# Mutating a minibinder against a Xanthomonadales Hpt domain

The target is an Hpt domain-containing protein from a Xanthomonadales bacterium, and the sequence used here may be just one domain of it. The site is mostly helical, formed by a stretch near the N-terminus and a second stretch near the middle of the chain.

Target sequence: MSTDQALLELYFESLANRRGELQRGWDELRTGVGDEATVQRIKNHLHQLAGSAGAYGFAGLGDAARTLELVCADWLGAESAARDDVDRFSRRSQGDFDELDYQLEFVLQRAASA

Starting binder, 77 residues: SRRMRMARRVLLFIAFIFDEFDDEIDGFEFDDEDEDKTIRELMELIASMMKKVSGKDYEMLERLYQILEELLKEGNQ

The two are predicted to dock like this:
């Protein structure tokens, strides 16, 4: 296996793990169990994805991660009176999460087919 | 070059997996005129990180080190 393939496989393993963490975190928001720390954890994962995905050739994933990262940052930066409950936040942001998850699935399915 | 693109990908991967090494990563410099030196210096950085971690983190860094070791061998062929 080439060094290029070896590094890509490490990256795909990381993506699969982060997808699981993102799905679990998002489910916490949807059910109202999550809090500010949950949104912060999700934002950190998105920041890391946005920073790495383009260098690995996955611009669509990077763009989707950046979009949702900014949505999370806006929520985290809002004053408490302007800040939605986490379940309401997740509902209005669900489209951005769905696009992110689609991009993750797209990349990971191609990794499995290689 | 391909080897330097791969080295940058390795450093970026470390940066986004291991938050605790931001200072070391920020200080690392790529020398496009001496690829072998850059790859060796990155390997030394990873080896130093391996001394500070254990378990799965150690194993991940070891895999990255081995990738760079192969890149260095490719430059010598």
């Amino acid at each position: 296996m080439s060094t290029d393939q070896a590094l890509l496989e490490l990256y795909f393993e990381s993506l699969a793990n982060r997808r699981g963490e993102l799905q679990r975190g998002w489910d916490e928001l949807r059910t109202g169990v999550g809090d500010e720390a949950t949104v912060q954890r999700i934002k950190n994962h998105l920041h890391q994805l946005a920073g790495s995905a383009g260098a690995y050739g996955f611009a669509g994933l990077g763009d989707a991660a950046r979009t949702l990262e900014l949505v999370c940052a806006d929520w985290l930066g809002a004053e408490s009176a302007a800040r939605d409950d986490v379940d309401r936040f997740s509902r209005r942001s669900q489209g951005d999460f769905d696009e992110l998850d689609y991009q993750l699935e797209f990349v990971l399915q191609r990794a499995a087919s290689a | 070059s391909r080897r330097m693109r791969m080295a940058r990908r390795v450093l970026l991967f470390i940066a986004f997996i291991f938050d605790e090494f931001d200072d070391e990563i920020d200080g690392f410099e790529f020398d496009d005129e001496d690829e072998d030196k850059t790859i060796r210096e990155l390997m030394e950085l990873i080896a130093s990180m391996m001394k500070k971690v254990s378990g799965k983190d150690y194993e991940m860094l070891e895999r990255l080190y081995q990738i760079l070791e192969e890149l260095l061998k490719e430059g010598n062929q």

The binder meets the site mainly with helices 1 and 4. On helix 1, M6, R9 and V10 surround target L7, F13 lies against target L10, Y11 and S14, and F16 reaches target R18, Q48, G51 and S52. On helix 4, M60, R63 and L64 gather around target L10, while I67 covers target A6 and L7.

All structures and binding outcomes here come from computation, not experiment. Each variant is made from, and compared with, the best design so far, called the reference. Mutations are always in the binder.

## F16->L/R63->Y

For F16->L/R63->Y, the prediction is greatly weakened binding relative to the starting design. In the reference, binder F16 rests on target Q48, G51 and S52, and binder R63 lies against target L10 while forming a salt bridge with target E13. The variant cannot be placed reliably on the target, so its contacts are unknown. Losing either the aromatic ring or the charge pair could be responsible.

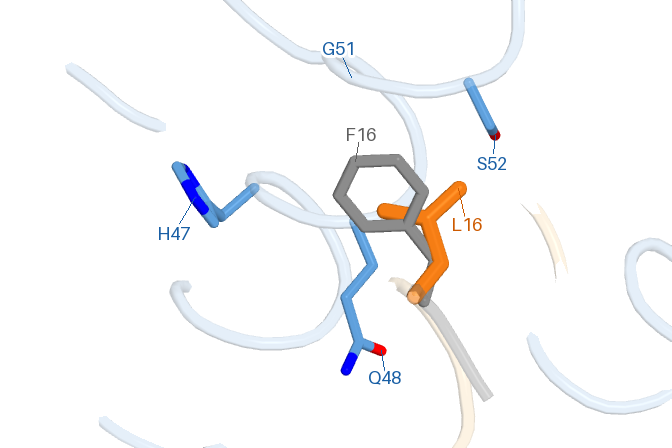
F16->L near target H47, Q48, G51 and S52, with the variant laid onto the earlier design's pose, the old side chain gray, the new one orange and target residues blue. Only one of the repeated predictions is pictured each time, with dashes for its possible hydrogen bonds; the text counts only contacts that most of the models share.

## F16->E/I17->V/D19->M/I67->L

This variant is expected to lose affinity for the target. Binder E16 forms a salt bridge with target R18 and a hydrogen bond to target S52, but binder positions 16 and 19 both lose their hydrogen bonds to target Q48. Binder L67 adds contact with target T3, V17 only grazes target S14, and M60 leaves target L10. The new polar contacts apparently do not repay the losses, and the starting design remains the reference.

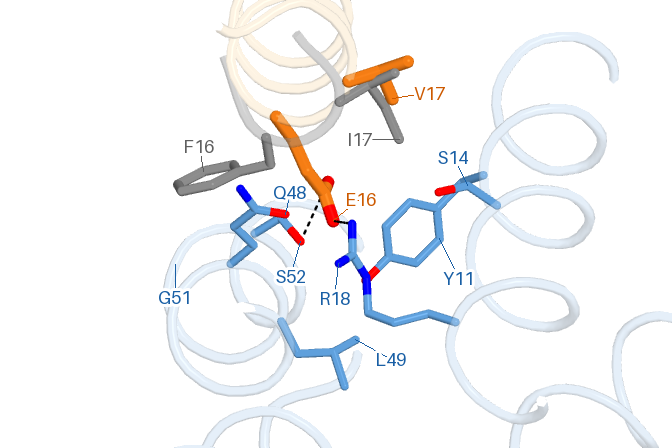
F16->E and I17->V, with target S14, R18, Q48 and S52 among the residues drawn.

## R8->H/E44->K

Following R8->H/E44->K, predicted binding to the target is enhanced. Neither position, on helices 1 and 3 respectively, makes a lasting target contact before or after, so their contacts do not explain the gain. In the new model, binder F16 also lies against target Y11, S14 and L49, which may reflect an indirect change in how the helix sits. Both mutations are carried forward.

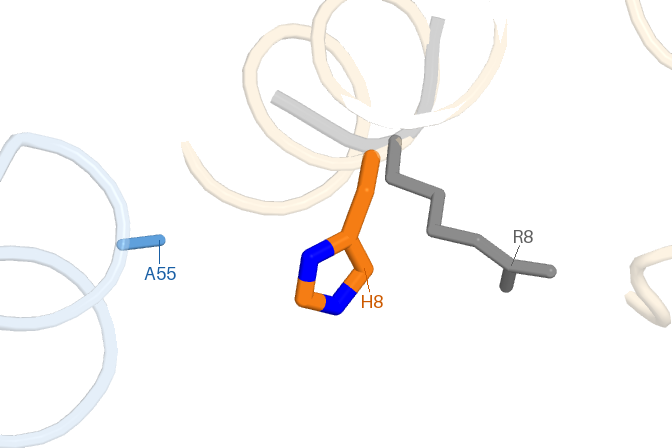
R8->H, shown with target A55.

## R9->Q/F16->M/L64->F/L71->Y

The modelled complex bearing these four mutations is likely far looser than with the reference. They remove the binder F16 ring, the R9 side chain that lies against target L7 and Y56, and the L64 side chain on target L10. Binder L71 has only a glancing contact with target T3 to lose. No dependable bound arrangement emerges, so the damage cannot be assigned to one position. The variant is dropped.

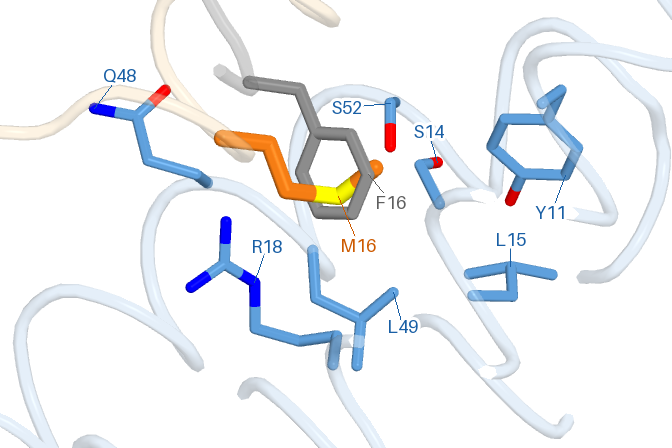
F16->M among target Y11, S14, L15, R18, Q48, L49 and S52.

## L12->A/I17->V

What L12->A/I17->V does is boost predicted binding. Both helix 1 side chains shrink: A12 keeps the contact with target S52, while V17 draws back from target S14. Binder R9 leaves target L7, but F16 now also reaches target L15 and S52. One reading is that smaller neighbours let the ring settle between the two target stretches, though neither mutation is tested alone. Both join the reference.

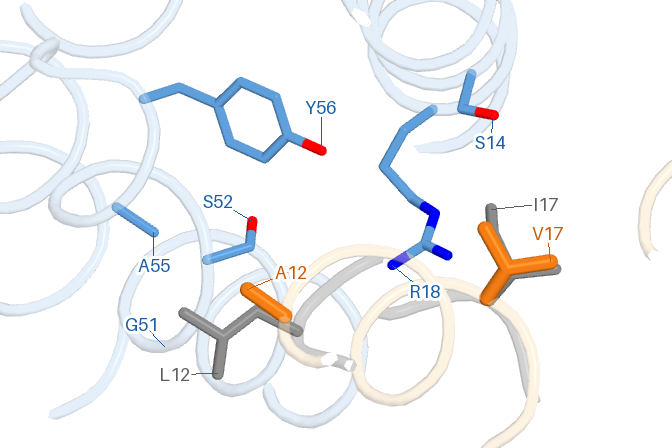
L12->A and I17->V, with target residues including S14, R18 and S52.

## M6->Q/R9->E/F16->Y/R63->L

The computed call for this variant is binding much weaker than the reference's, with no trustworthy placement on the target. Glutamine puts a polar group where binder M6 covers target T3, D4 and L7, and glutamate reverses the charge beside target A55 and Y56. Tyrosine adds a hydroxyl to a closely surrounded ring, and leucine replaces an arginine lying on target L10. Any of these could contribute, and none is kept.

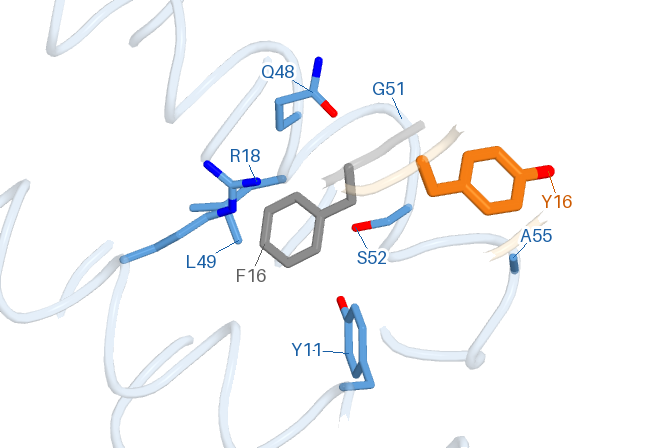
F16->Y, with target residues including Y11, R18, Q48, L49 and S52.

## D19->P

The D19->P variant is predicted to gain affinity. In the loop after binder helix 1, aspartate's hydrogen bond to target Q48 gives way to a proline ring resting against the same residue. Proline restricts the backbone and carries no charge, so it may steady the loop or make shedding water less costly. As the only mutation, it can take the credit, and it enters the reference.

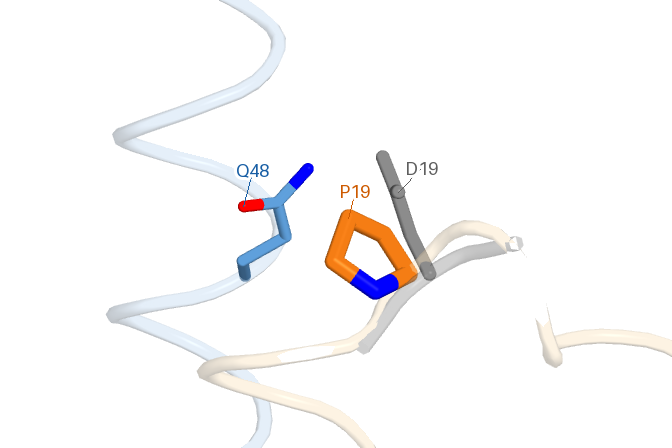
D19->P beside target Q48.

## R9->V/F16->N

Following R9->V/F16->N, modelled binding is sharply reduced, and the bound geometry is too uncertain to read. Valine cannot make arginine's side-chain hydrogen bond to the backbone of target A55. Asparagine is small and polar, which seems a poor match for a pocket lined partly by target Y11, L15 and L49. The pair does not separate these effects, and the reference stands.

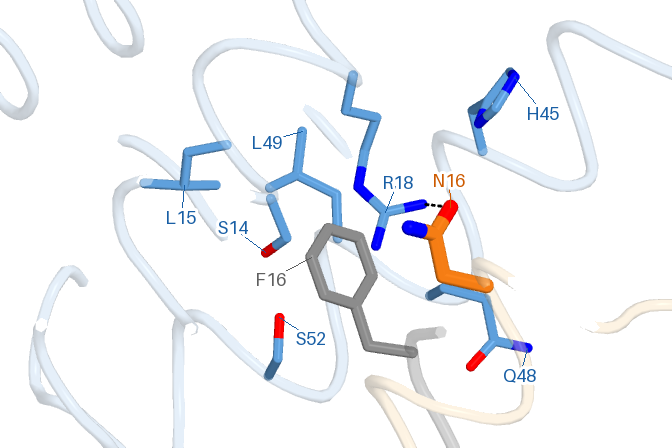
F16->N, with target residues including L15, R18, Q48 and L49.

## F16->V/I67->V

The complex with F16->V/I67->V is predicted to be much looser. Binder V16 keeps the backbone hydrogen bond to target R18, but of the whole pocket it rests only against target Q48. Binder V67 just brushes target T3, A6 and L7. Elsewhere, binder P19 loses target Q48 while R9 regains target L7. Both valines probably leave space unfilled, and neither is kept.

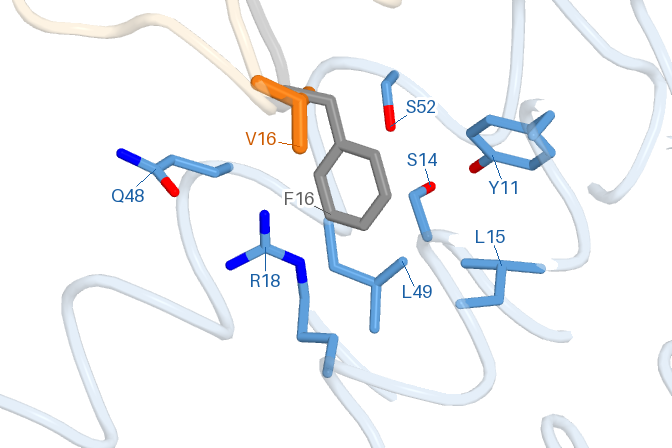
F16->V among target Y11, S14, L15, R18, Q48, L49 and S52.

## I14->L/G27->A/F30->P/I46->V

The effect of these four mutations is to boost computed binding. They sit in helix 1, helix 2, a loop and helix 3, and none touches the target consistently. The one interface change is that binder E74 recovers a hydrogen bond to target T3 seen in the starting design. Alanine favors helices more than glycine does and proline can stiffen a loop, so a better organized fold is plausible, though unproven. All four are carried forward.

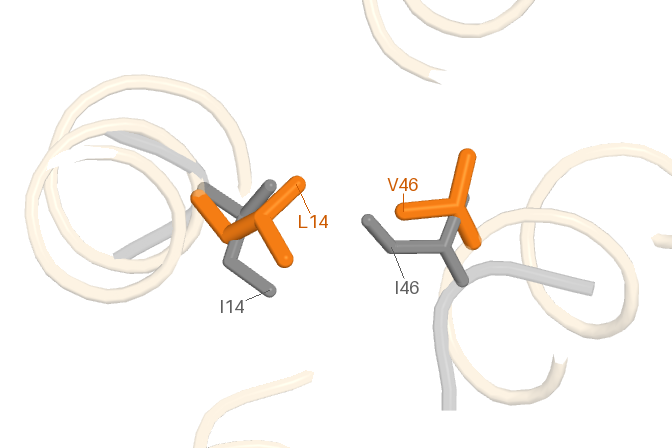
I14->L and I46->V, with no target residue close enough to be drawn.

## L64->Y/I67->L

For L64->Y/I67->L, predicted binding is greatly weakened. Each new helix 4 side chain gains a neighbour: Y64 reaches target L7 as well as L10, and L67 adds target T3. However, binder F13 loses target L10, and binder R2 and E70 lose their hydrogen bond and packing, respectively, with target T3. The altered shapes may push the rest of the interface out of place, so added local contact need not mean a better fit. The variant is discarded.

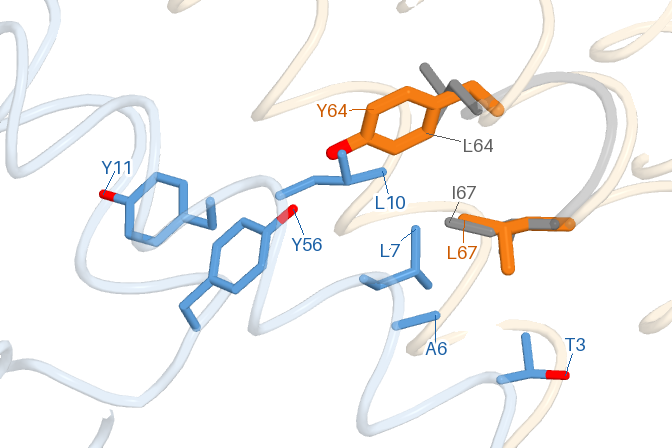
L64->Y and I67->L, with target T3, A6, L7, L10, Y11 and Y56.

## A7->V

The A7->V variant is expected to keep roughly the affinity of the reference. Although this position lies on binder helix 1, neither alanine nor valine makes a persistent target contact, so the extra bulk presumably has nothing to help or hinder at the interface. The reference keeps A7.

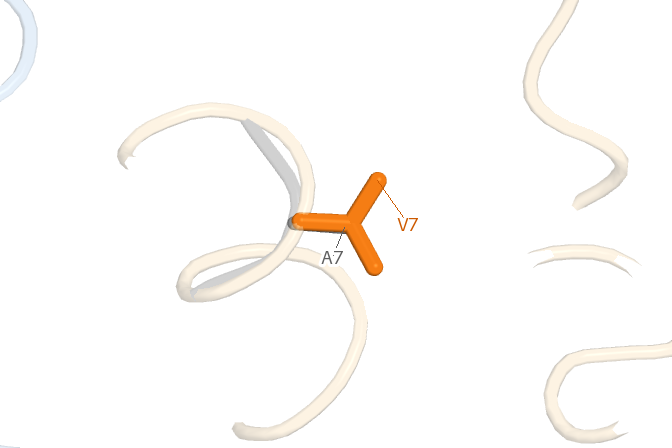
A7->V, with no target residue near enough to appear.

## F16->M/I67->M

Following F16->M/I67->M, computed binding falls steeply. Binder M16 still touches target Y11, R18, Q48 and S52, but misses target S14, L15 and L49. Binder M67 adds target T3, while R2 loses its hydrogen bond to that residue and E70 its packing there. The salt bridge from binder R63 to target E13 also goes. Hydrophobicity alone seems insufficient, perhaps because flexible methionine reproduces neither a flat ring nor a branched shape. Neither mutation is kept.

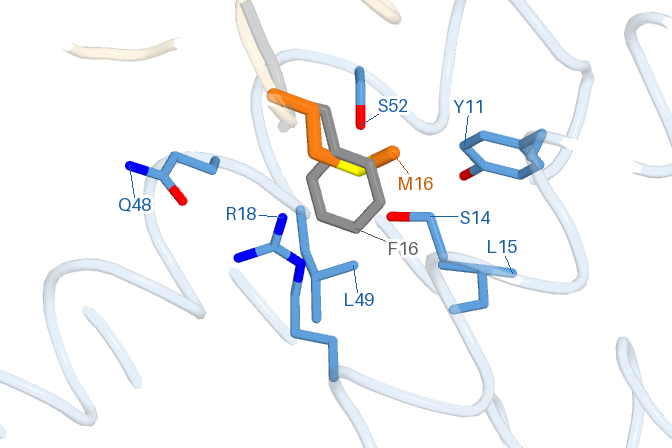
F16->M, shown with target Y11, S14, L15, R18, Q48, L49 and S52.

## R9->L

The modelled complex bearing R9->L is likely about as tight as the reference. Leucine gives up the hydrogen bond to the target A55 backbone, but still lies against target A55 and Y56, keeps its own backbone bond to Y56 and adds target L7. Binder I67 gains target T3 as A12 loses target S52. Nonpolar contact may offset the lost bond, suggesting that the charge is dispensable. With no clear gain, R9 stays.

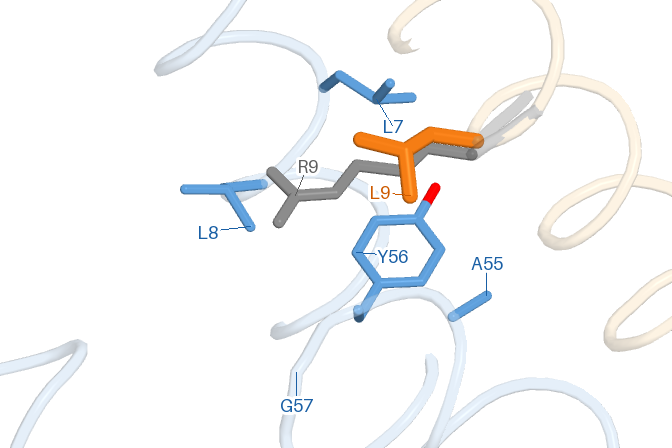
R9->L beside target L7, L8, A55, Y56 and G57.

## R9->F/V10->I

What R9->F/V10->I does is leave predicted binding about where it is. Binder F9 retains the packing and backbone hydrogen bond with target Y56 but not the contacts with target A55, and I10 sits on target L7 as valine does. Binder I67 gains target T3, while A12 loses target S52 and E74 its bond to target T3. Position 9 again seems tolerant of a sizeable nonpolar side chain. The reference is unchanged.

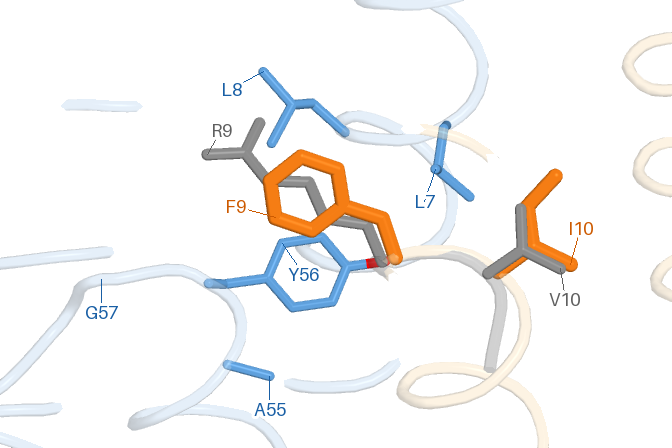
R9->F and V10->I, with target L7, L8, A55, Y56 and G57.

## I67->H

The computed call for I67->H is much weaker binding. Isoleucine covers target A6 and L7, whereas histidine rests only on target T3. The disturbance spreads to binder helix 1, where M6 loses target T3 and L7, and R2 its hydrogen bond to target T3. This single mutation shows that position 67 matters, probably because a polar ring fits poorly on that nonpolar patch. I67 stays.

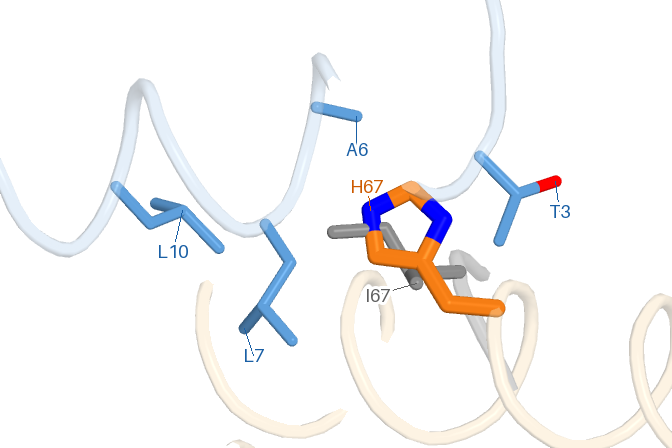
I67->H beside target T3, A6, L7 and L10.

## R9->K/F16->I/L64->F/E70->I

This variant is predicted to lose a great deal of affinity. Binder I16 lies against target Q48, L49 and S52, but its side chain no longer reaches target Y11, S14, L15 or R18. Binder F64 moves from target L10 to L7, K9 trades the bond to target A55 for contact with target L7, and I70 stays on target T3. Binder F13 gains target S14, and E74 loses its bond to target T3. The half-filled pocket is a plausible cause, though not an isolated one. The reference stands.

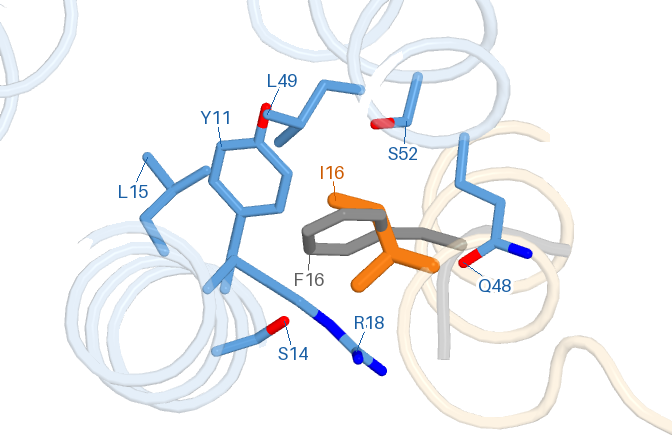
F16->I among target Y11, S14, L15, R18, Q48, L49 and S52.

## V10->I/E70->G

Following V10->I/E70->G, modelled binding is essentially unaltered. Binder I10 maintains the contact with target L7, while G70, lacking a side chain, nearly loses touch with target T3. That contact seems to contribute little, unless the two mutations offset one another. Neither is adopted.

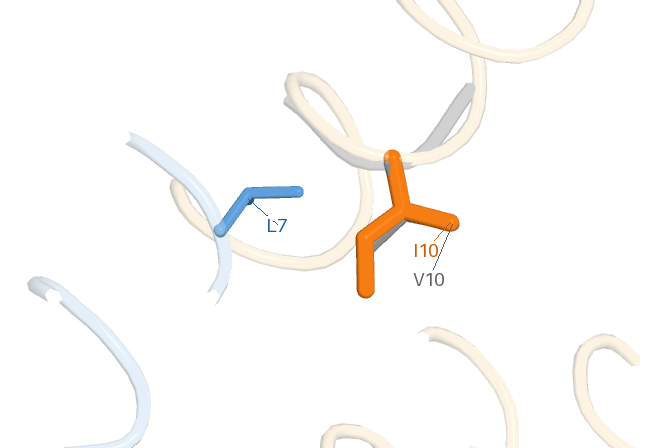
V10->I beside target L7.

## The best design and what the target wants

The best design carries R8->H/L12->A/I14->L/I17->V/D19->P/G27->A/F30->P/E44->K/I46->V. It is predicted to bind far better than the starting design, and its interface is modelled with confidence.

Final sequence: SRRMRMAHRVLAFLAFVFPEFDDEIDAFEPDDEDEDKTIRELMKLVASMMKKVSGKDYEMLERLYQILEELLKEGNQ

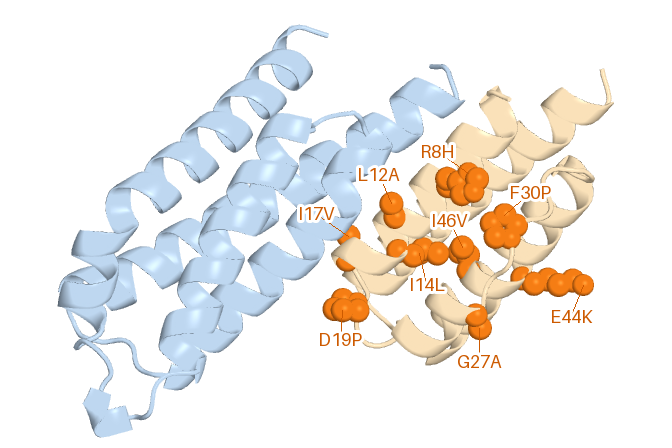
The whole final complex, with the target pale blue, the binder pale orange and side chains that differ from the start as orange spheres.

The predictions favor phenylalanine at binder position 16, filling the pocket formed by target Y11, S14, L15, R18, Q48, L49 and S52. Every variant replacing it fares worse, although each carries other mutations too. They also favor isoleucine at position 67, over target A6 and L7. Histidine there is very costly by itself, and leucine, valine and methionine appear only in losing combinations.

Between these anchors, binder M6, V10, F13 and L64 provide nonpolar cover for target L7 and L10. Polar contacts line the edge: binder R2 pairs with target D4, R63 pairs with target E13, and R2 and E74 hydrogen-bond to target T3. Binder position 9 accepts arginine, leucine or phenylalanine against target Y56, position 10 accepts valine or isoleucine, and position 70 appears forgiving.

The predicted gains come from around this core: proline at position 19 against target Q48, smaller side chains at 12 and 17 taken together, and grouped changes away from the interface. The models therefore favor keeping the anchors and refining their surroundings, while avoiding replacements for F16, a polar ring at 67 and, less certainly, aromatic bulk at 64.